Designing a minibinder against a Sel1 repeat protein

The surface that the binder covers is a stretch of short helices and connecting loops on a Sel1 repeat family protein from Bacteroidales. Aromatic and methionine side chains lie there among acidic and basic ones. The binder has 85 residues and meets this surface with three helices.

Target sequence: MSKLSEQINHYKEIIESDEPFSMKDEAWYMMGQAYRQLADFKKAFTCFKKAAGLNYSEAFAMVGDAYLDAQGVKKNPAKARLWYKKGADMGEITATLKLADCYKRGIGGLVDYSKAMEQYLHLAERTGRFWDKYADSIGRALYEIGNMYLNGLGVPVDLKKAARYFKLAAKKGNPDAENVLNSERFKDFTR

Starting binder: MSRDEEYEEAFDEIMRTVSELKRKFRNGEISYEEFARKVFEMMKDVSESGESDEDKEFANVSTAELRAYLREVEELAILRRREKR

Structure prediction before any mutation:
Amino acid sequence: MSKLSEQINHYKEIIESDEPFSMKDEAWYMMGQAYRQLADFKKAFTCFKKAAGLNYSEAFAMVGDAYLDAQGVKKNPAKARLWYKKGADMGEITATLKLADCYKRGIGGLVDYSKAMEQYLHLAERTGRFWDKYADSIGRALYEIGNMYLNGLGVPVDLKKAARYFKLAAKKGNPDAENVLNSERFKDFTR
Amino acid sequence: MSRDEEYEEAFDEIMRTVSELKRKFRNGEISYEEFARKVFEMMKDVSESGESDEDKEFANVSTAELRAYLREVEELAILRRREKR
């Protein structure tokens, strides 16, 4: 029996248990993750939908991803955006980042740079040590803000602001920001 | 005191409390049911503590950490039930 099959059986046992205070919402989510690793996308999608129905906030982004990538369900970017918004409304950081990406790139709806910037800035303001485990997501938000100032997306081009946000993103370990700061274009602005 | 410092203090208190409950469970001082009830109450309290987007994000991060404690203890409780059969 594979390790993933053992995980699935474990989570099924939790879901089927009559123990009080069991974490059935998380069990559905973890089972969905296991099915996705097995490339059983239909079962993964069903599991993530069940977890989301129990208000497990991380499941919303997974359902959104499934719609965007046609994993176990027909591709539907509009539904992907709606599911990311549901997760973002519950305060889930990954869903907030993906929703901002949707606004920036017009995934599942119209491009809205103002809403994209609002969501990225919201994440960028998470600076205390409590947020350190989300450094990758926060760093990516900072990079996207820098990119928006670099390319004049929803704001006038401002290379000084772009460089500042790329520096902040690089401090969070974002590799794309590190690459941009090392380019010839930014040598004079990174000091 | 900044908002981030308030969140950090609140989180540290939550983690201190659940760590103590886990120790009591491991030492046999409380049952699984008592541990789980108290941690679910903590998650409910955190989820209802504020309405801002930042408060909701704090609640999600804090409950994720509390769920990690619940997951560990729940697995031990299930294993103990299996060993009795």

All structures and changes in binding described here are computed, and none has been checked by experiment. Each mutant is made from the current lead, initially the starting binder, and is compared with it. Mutations always refer to the binder.

1. K56F, in helix 3, is predicted to bind much worse. The lysine donates a hydrogen bond to the backbone of target D89, which a phenylalanine side chain cannot do. The mutant cannot be placed reliably on the target, so its contacts are unknown. A rigid, nonpolar ring may be a poor substitute for a flexible chain with a polar tip. The lysine stays.

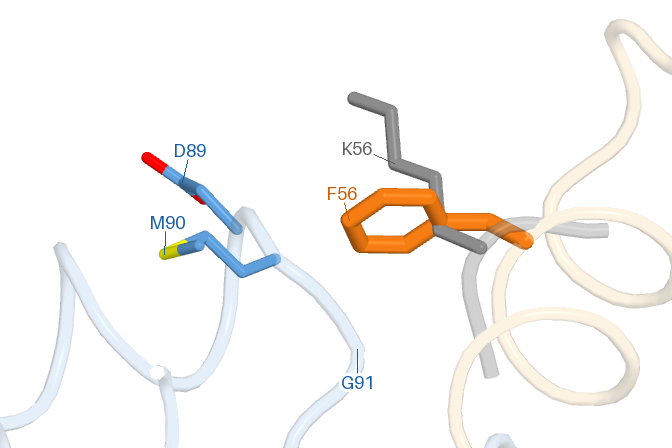
K56F beside target D89, M90 and G91, with the old side chain in gray, the new one in orange and the target's residues in blue. Throughout, dashed lines are the polar contacts of just the one model drawn; the discussion ignores those that don't recur across predictions.

2. For R67L, also in helix 3, the predicted effect is strongly negative. The arginine does two jobs, lying against target M23 and Y56 while forming a salt bridge with target D25. Leucine offers a greasy surface but has neither the reach nor the charge, which probably explains the loss, although the mutant yields no trustworthy complex to inspect. The mutation is dropped.

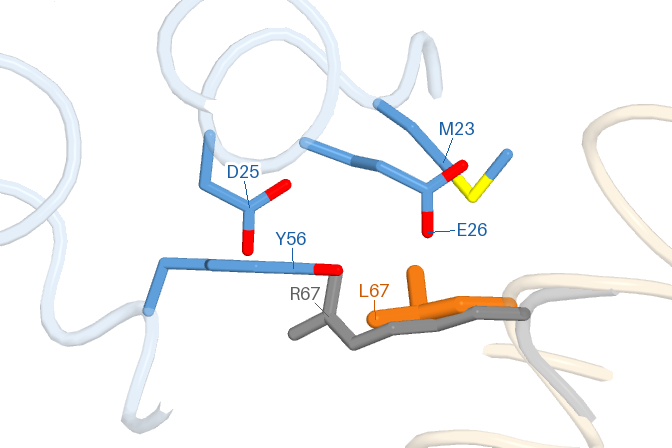
R67L laid onto the earlier design's pose, with target M23, D25, E26 and Y56.

3. R81K, near the end of helix 3, is predicted to be neutral. Neither side chain keeps up any contact with the target, and the exchange preserves the positive charge. The current lead is retained.

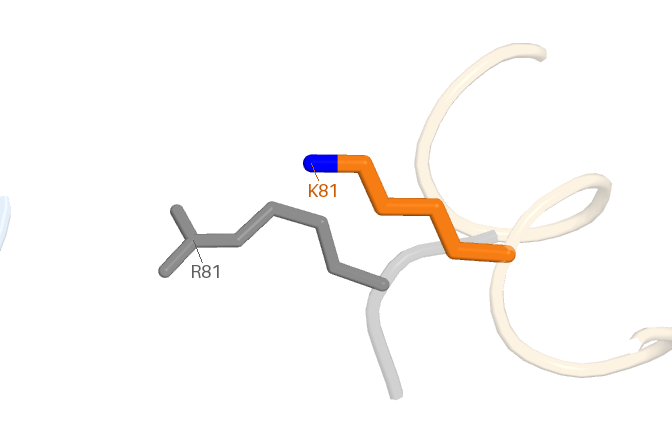
R81K, with the old binder laid onto the new pose and no target residue near enough to draw.

4. With E74D in helix 3, predicted binding is essentially unchanged. The glutamate only grazes target I14 and M23, and the shorter aspartate grazes target H10 and I14. An acid at the rim seems to have little to lose from being shortened by one carbon. The mutation is not kept.

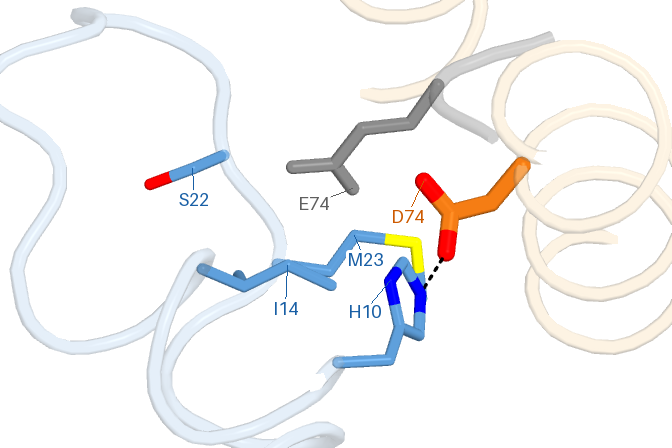
E74D near target H10, I14, S22 and M23.

5. R67W returns to position 67 of helix 3, and predicted binding is greatly reduced. Tryptophan might in principle cover target M23 and Y56, but it cannot pair with target D25, and no dependable binding arrangement emerges. Since a medium and a large hydrophobic residue both fare badly, the likely requirement is arginine's combination of charge and flexible reach. R67 remains.

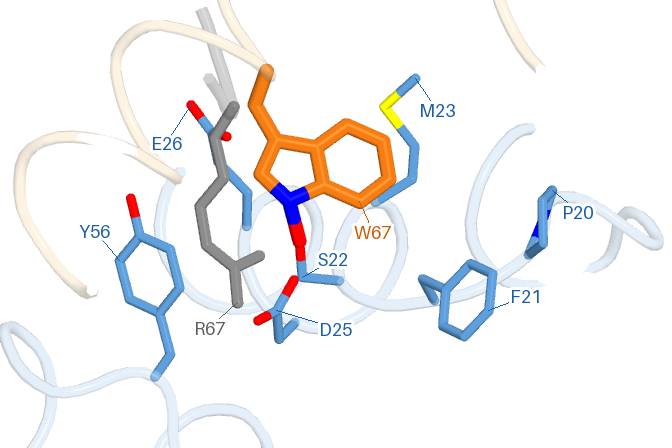
R67W among target residues including M23, D25, E26 and Y56.

6. R82K, close to the C-terminus in helix 3, has no appreciable predicted effect. This is a swap of one basic residue for another at a position with no lasting target contact, before or after. The current lead stands.

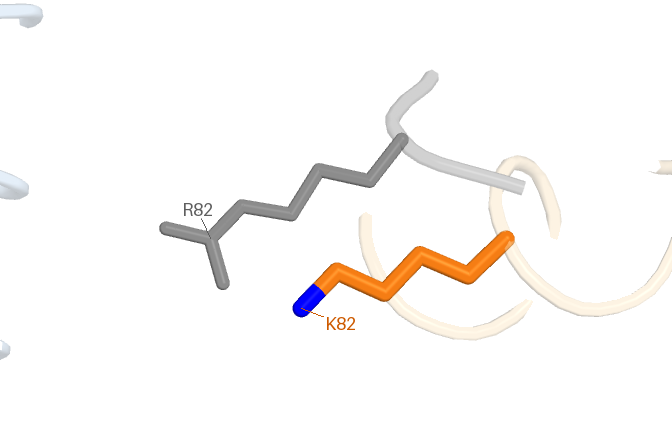
R82K, shown with the old binder laid onto the new pose, too far from the target for any of its residues to be drawn.

7. E57L, in helix 3, is predicted to bind much better. The glutamate rests against target G91, H122 and W131, with a hydrogen bond to H122 and a salt bridge to target R126. Leucine gives up both polar bonds but keeps the three close contacts and adds packing with target L123 and R126. The likely lesson is that this is a largely nonpolar pocket, where a carboxylate's bonds do not repay the cost of shedding its water.

Elsewhere, binder D4 takes up a salt bridge with target R126, and binder E33 meets target F21. Binder N60 loses hydrogen bonds to the backbone of target M90 and G91, and binder D53 comes near the similarly charged target E118. This mutant becomes the current lead.

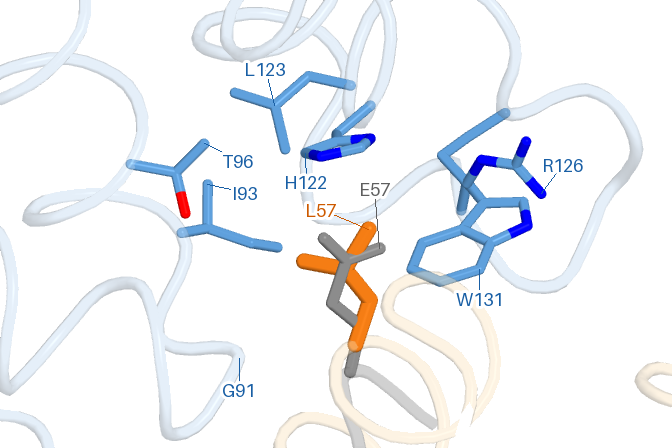
E57L surrounded by target residues including G91, H122, L123, R126 and W131.

8. N60R, in helix 3, is predicted to be strongly deleterious. The asparagine hydrogen bonds to target S57 and sits against target G91 and E92. Arginine keeps all of this and adds a salt bridge to target E58, so the contacts do not explain the result. One possibility is that a larger side chain is awkward to accommodate so close to the target's loop. The mutation is discarded.

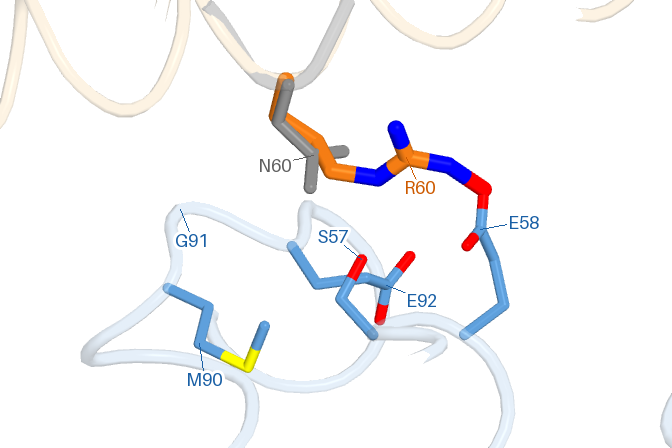
N60R with target S57, E58, M90, G91 and E92.

9. For E54A in helix 3, the predicted effect is positive. The glutamate lies along target R126 and forms a salt bridge with it, but is also close to the negative charge of target E125. Alanine hardly reaches R126 and removes that repulsion. Meanwhile binder D4 settles against R126, though it loses a hydrogen bond to target T127. Binder Y7 meets target W131, and binder E8 regains a salt bridge with target R129. Relief of the repulsion and a closer fit of helix 1 plausibly outweigh the lost ion pair. E54A joins E57L in the current lead.

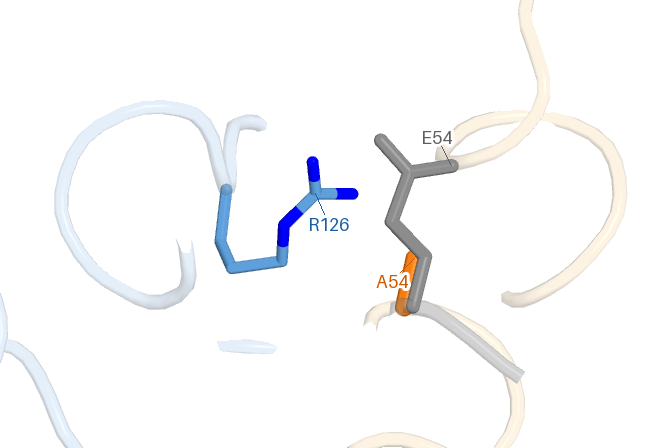
E54A next to target R126.

10. S62V, in helix 3, leaves predicted binding about where it was. Serine only brushes target F130, whereas valine makes proper contact with the ring. However, the salt bridge from binder E8 to target R129 disappears, and the two changes may cancel. The serine is kept.

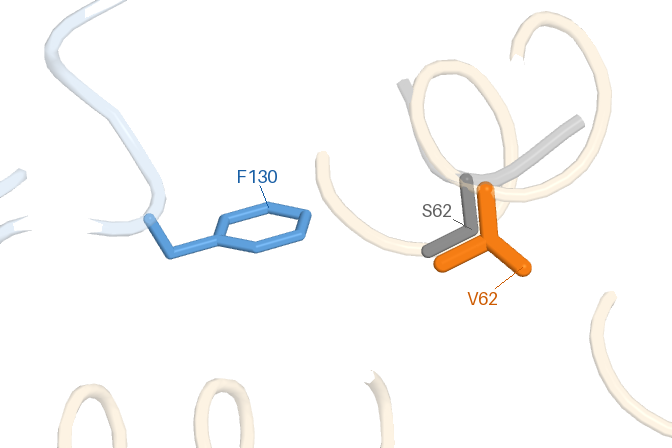
S62V next to target F130.

11. D4N, at the start of helix 1, is predicted to bind worse. The aspartate touches target R126 and T127, forms a salt bridge with R126, and hydrogen bonds to target W131 and the T127 backbone. Asparagine holds on to T127 and adds a hydrogen bond to its side chain, but loses R126 and W131. Binder Y7 also leaves W131. Because the two side chains are almost the same shape, the negative charge appears to be what matters. D4 stays.

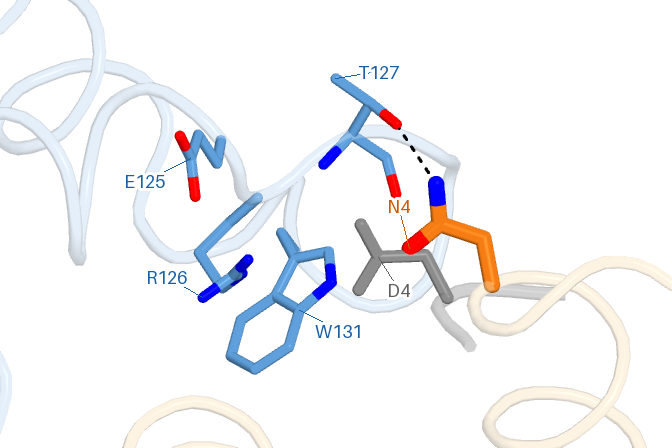
D4N with target E125, R126, T127 and W131.

12. Predicted binding is reduced by N60H in helix 3. In the current lead, the asparagine hydrogen bonds to target S57 and, once again, to the backbone of target M90. Histidine keeps the first bond and loses the second, while extending its contacts from target G91 and E92 to E58 and I93. Binder K56 also regains its hydrogen bond to the target D89 backbone. As with arginine, added contacts bring no predicted gain, suggesting that a compact amide fits this spot better than a bulkier group. The asparagine is retained.

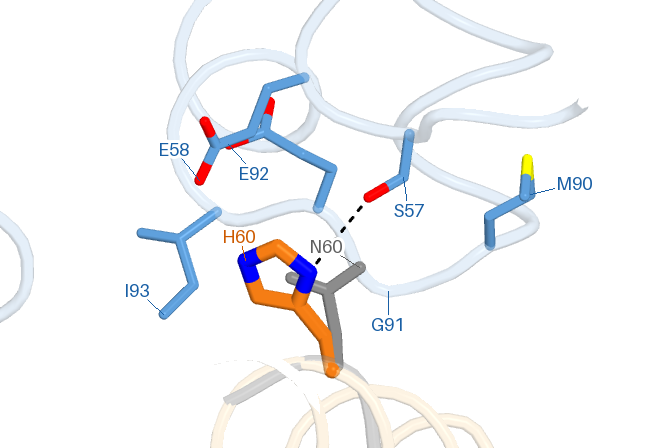
N60H among target residues including S57, E58, M90 and I93.

13. D53Q, in helix 3, is predicted to be beneficial. The aspartate touches and hydrogen bonds to target H122, but places its charge near target E118, another acid. Glutamine still lies against H122 and hydrogen bonds to the backbone of target A88 instead. A longer, neutral side chain probably helps by removing the repulsion while still finding a polar partner. D53Q is carried into the current lead.

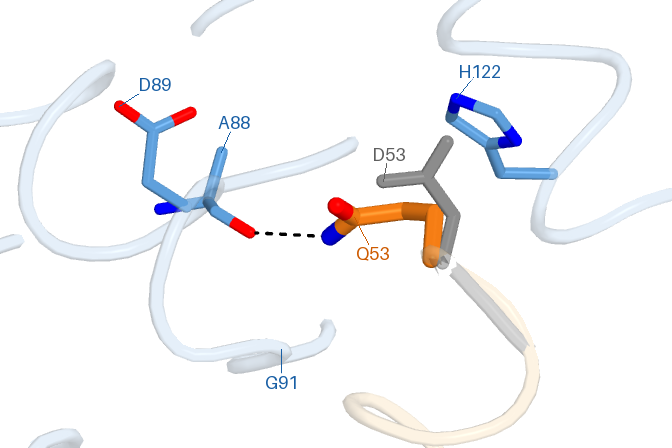
D53Q with target A88, D89, G91 and H122.

14. The predicted effect of F11E, in helix 1, is negative. The phenylalanine lies against target F130. Glutamate still touches that ring, but a charged group is a poorer partner for it than another aromatic. Binder V61 also loses contact with target W131, and binder R71 with target M23, hinting at a looser fit across the interface. F11 remains.

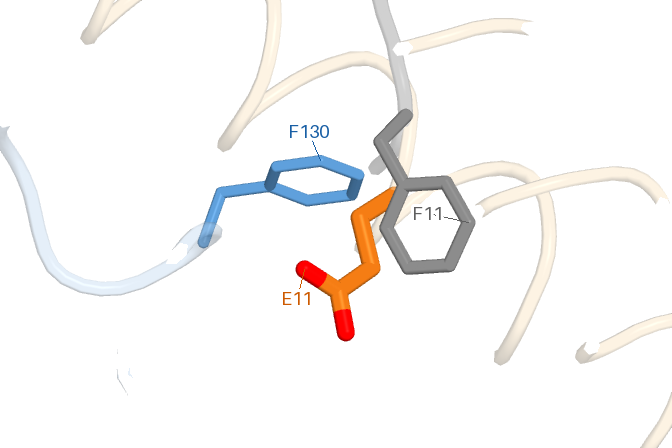
F11E next to target F130.

15. E83A, at the tail of helix 3, is predicted to be neutral. Neither glutamate nor alanine engages the target in any consistent way, so the charge removed here seems too remote to matter. The mutation is not adopted.

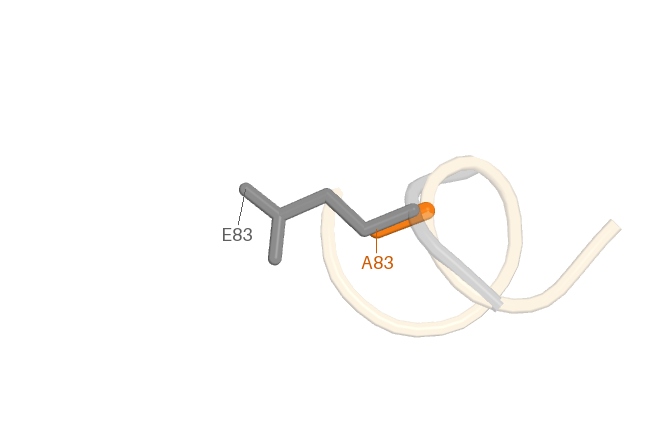
E83A, with no target residue close enough to be drawn.

The best design overall is D53Q+E54A+E57L. It is predicted to bind much better than the starting binder, and its interface is modelled with confidence.

Final binder: MSRDEEYEEAFDEIMRTVSELKRKFRNGEISYEEFARKVFEMMKDVSESGESQADKLFANVSTAELRAYLREVEELAILRRREKR

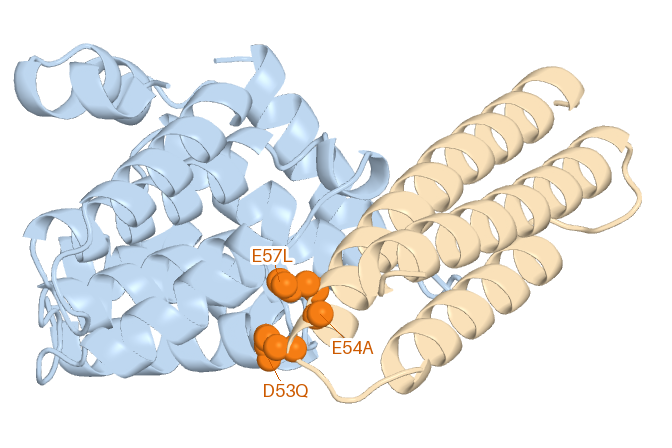
The whole final complex, with the target in pale blue, the binder in pale orange and the side chains that differ from the start as orange spheres.

What does this target want from a binder? The predictions favor a nonpolar core, with leucine at binder position 57 in the pocket lined by target H122, L123 and W131, and an aromatic ring at position 11 against target F130. Binder Y7, F58 and V61 add to this core, and binder A36, R37 and F40 cover target F21, although none of these was mutated.

Around the core, the predictions favor specific polar side chains on the binder: an acid at 4 for target R126, arginine at 67 for target D25, M23 and Y56, a compact asparagine at 60, and lysine over phenylalanine at 56. Further modelled salt bridges, all untested, join binder E8 and D12 to target R129, binder E65 to target K133, and binder R71 to target E26. Near target E118 and E125, the favored binder residues are uncharged: glutamine at 53 and alanine at 54.

The predictions argue against acids at binder positions 11, 53, 54 and 57, larger side chains at 60, and hydrophobic replacements at 56 or 67. The changes tried at 62, 74 and 81 to 83 make little predicted difference. A salt bridge is best judged by its surroundings, since two of the three retained mutations give one up.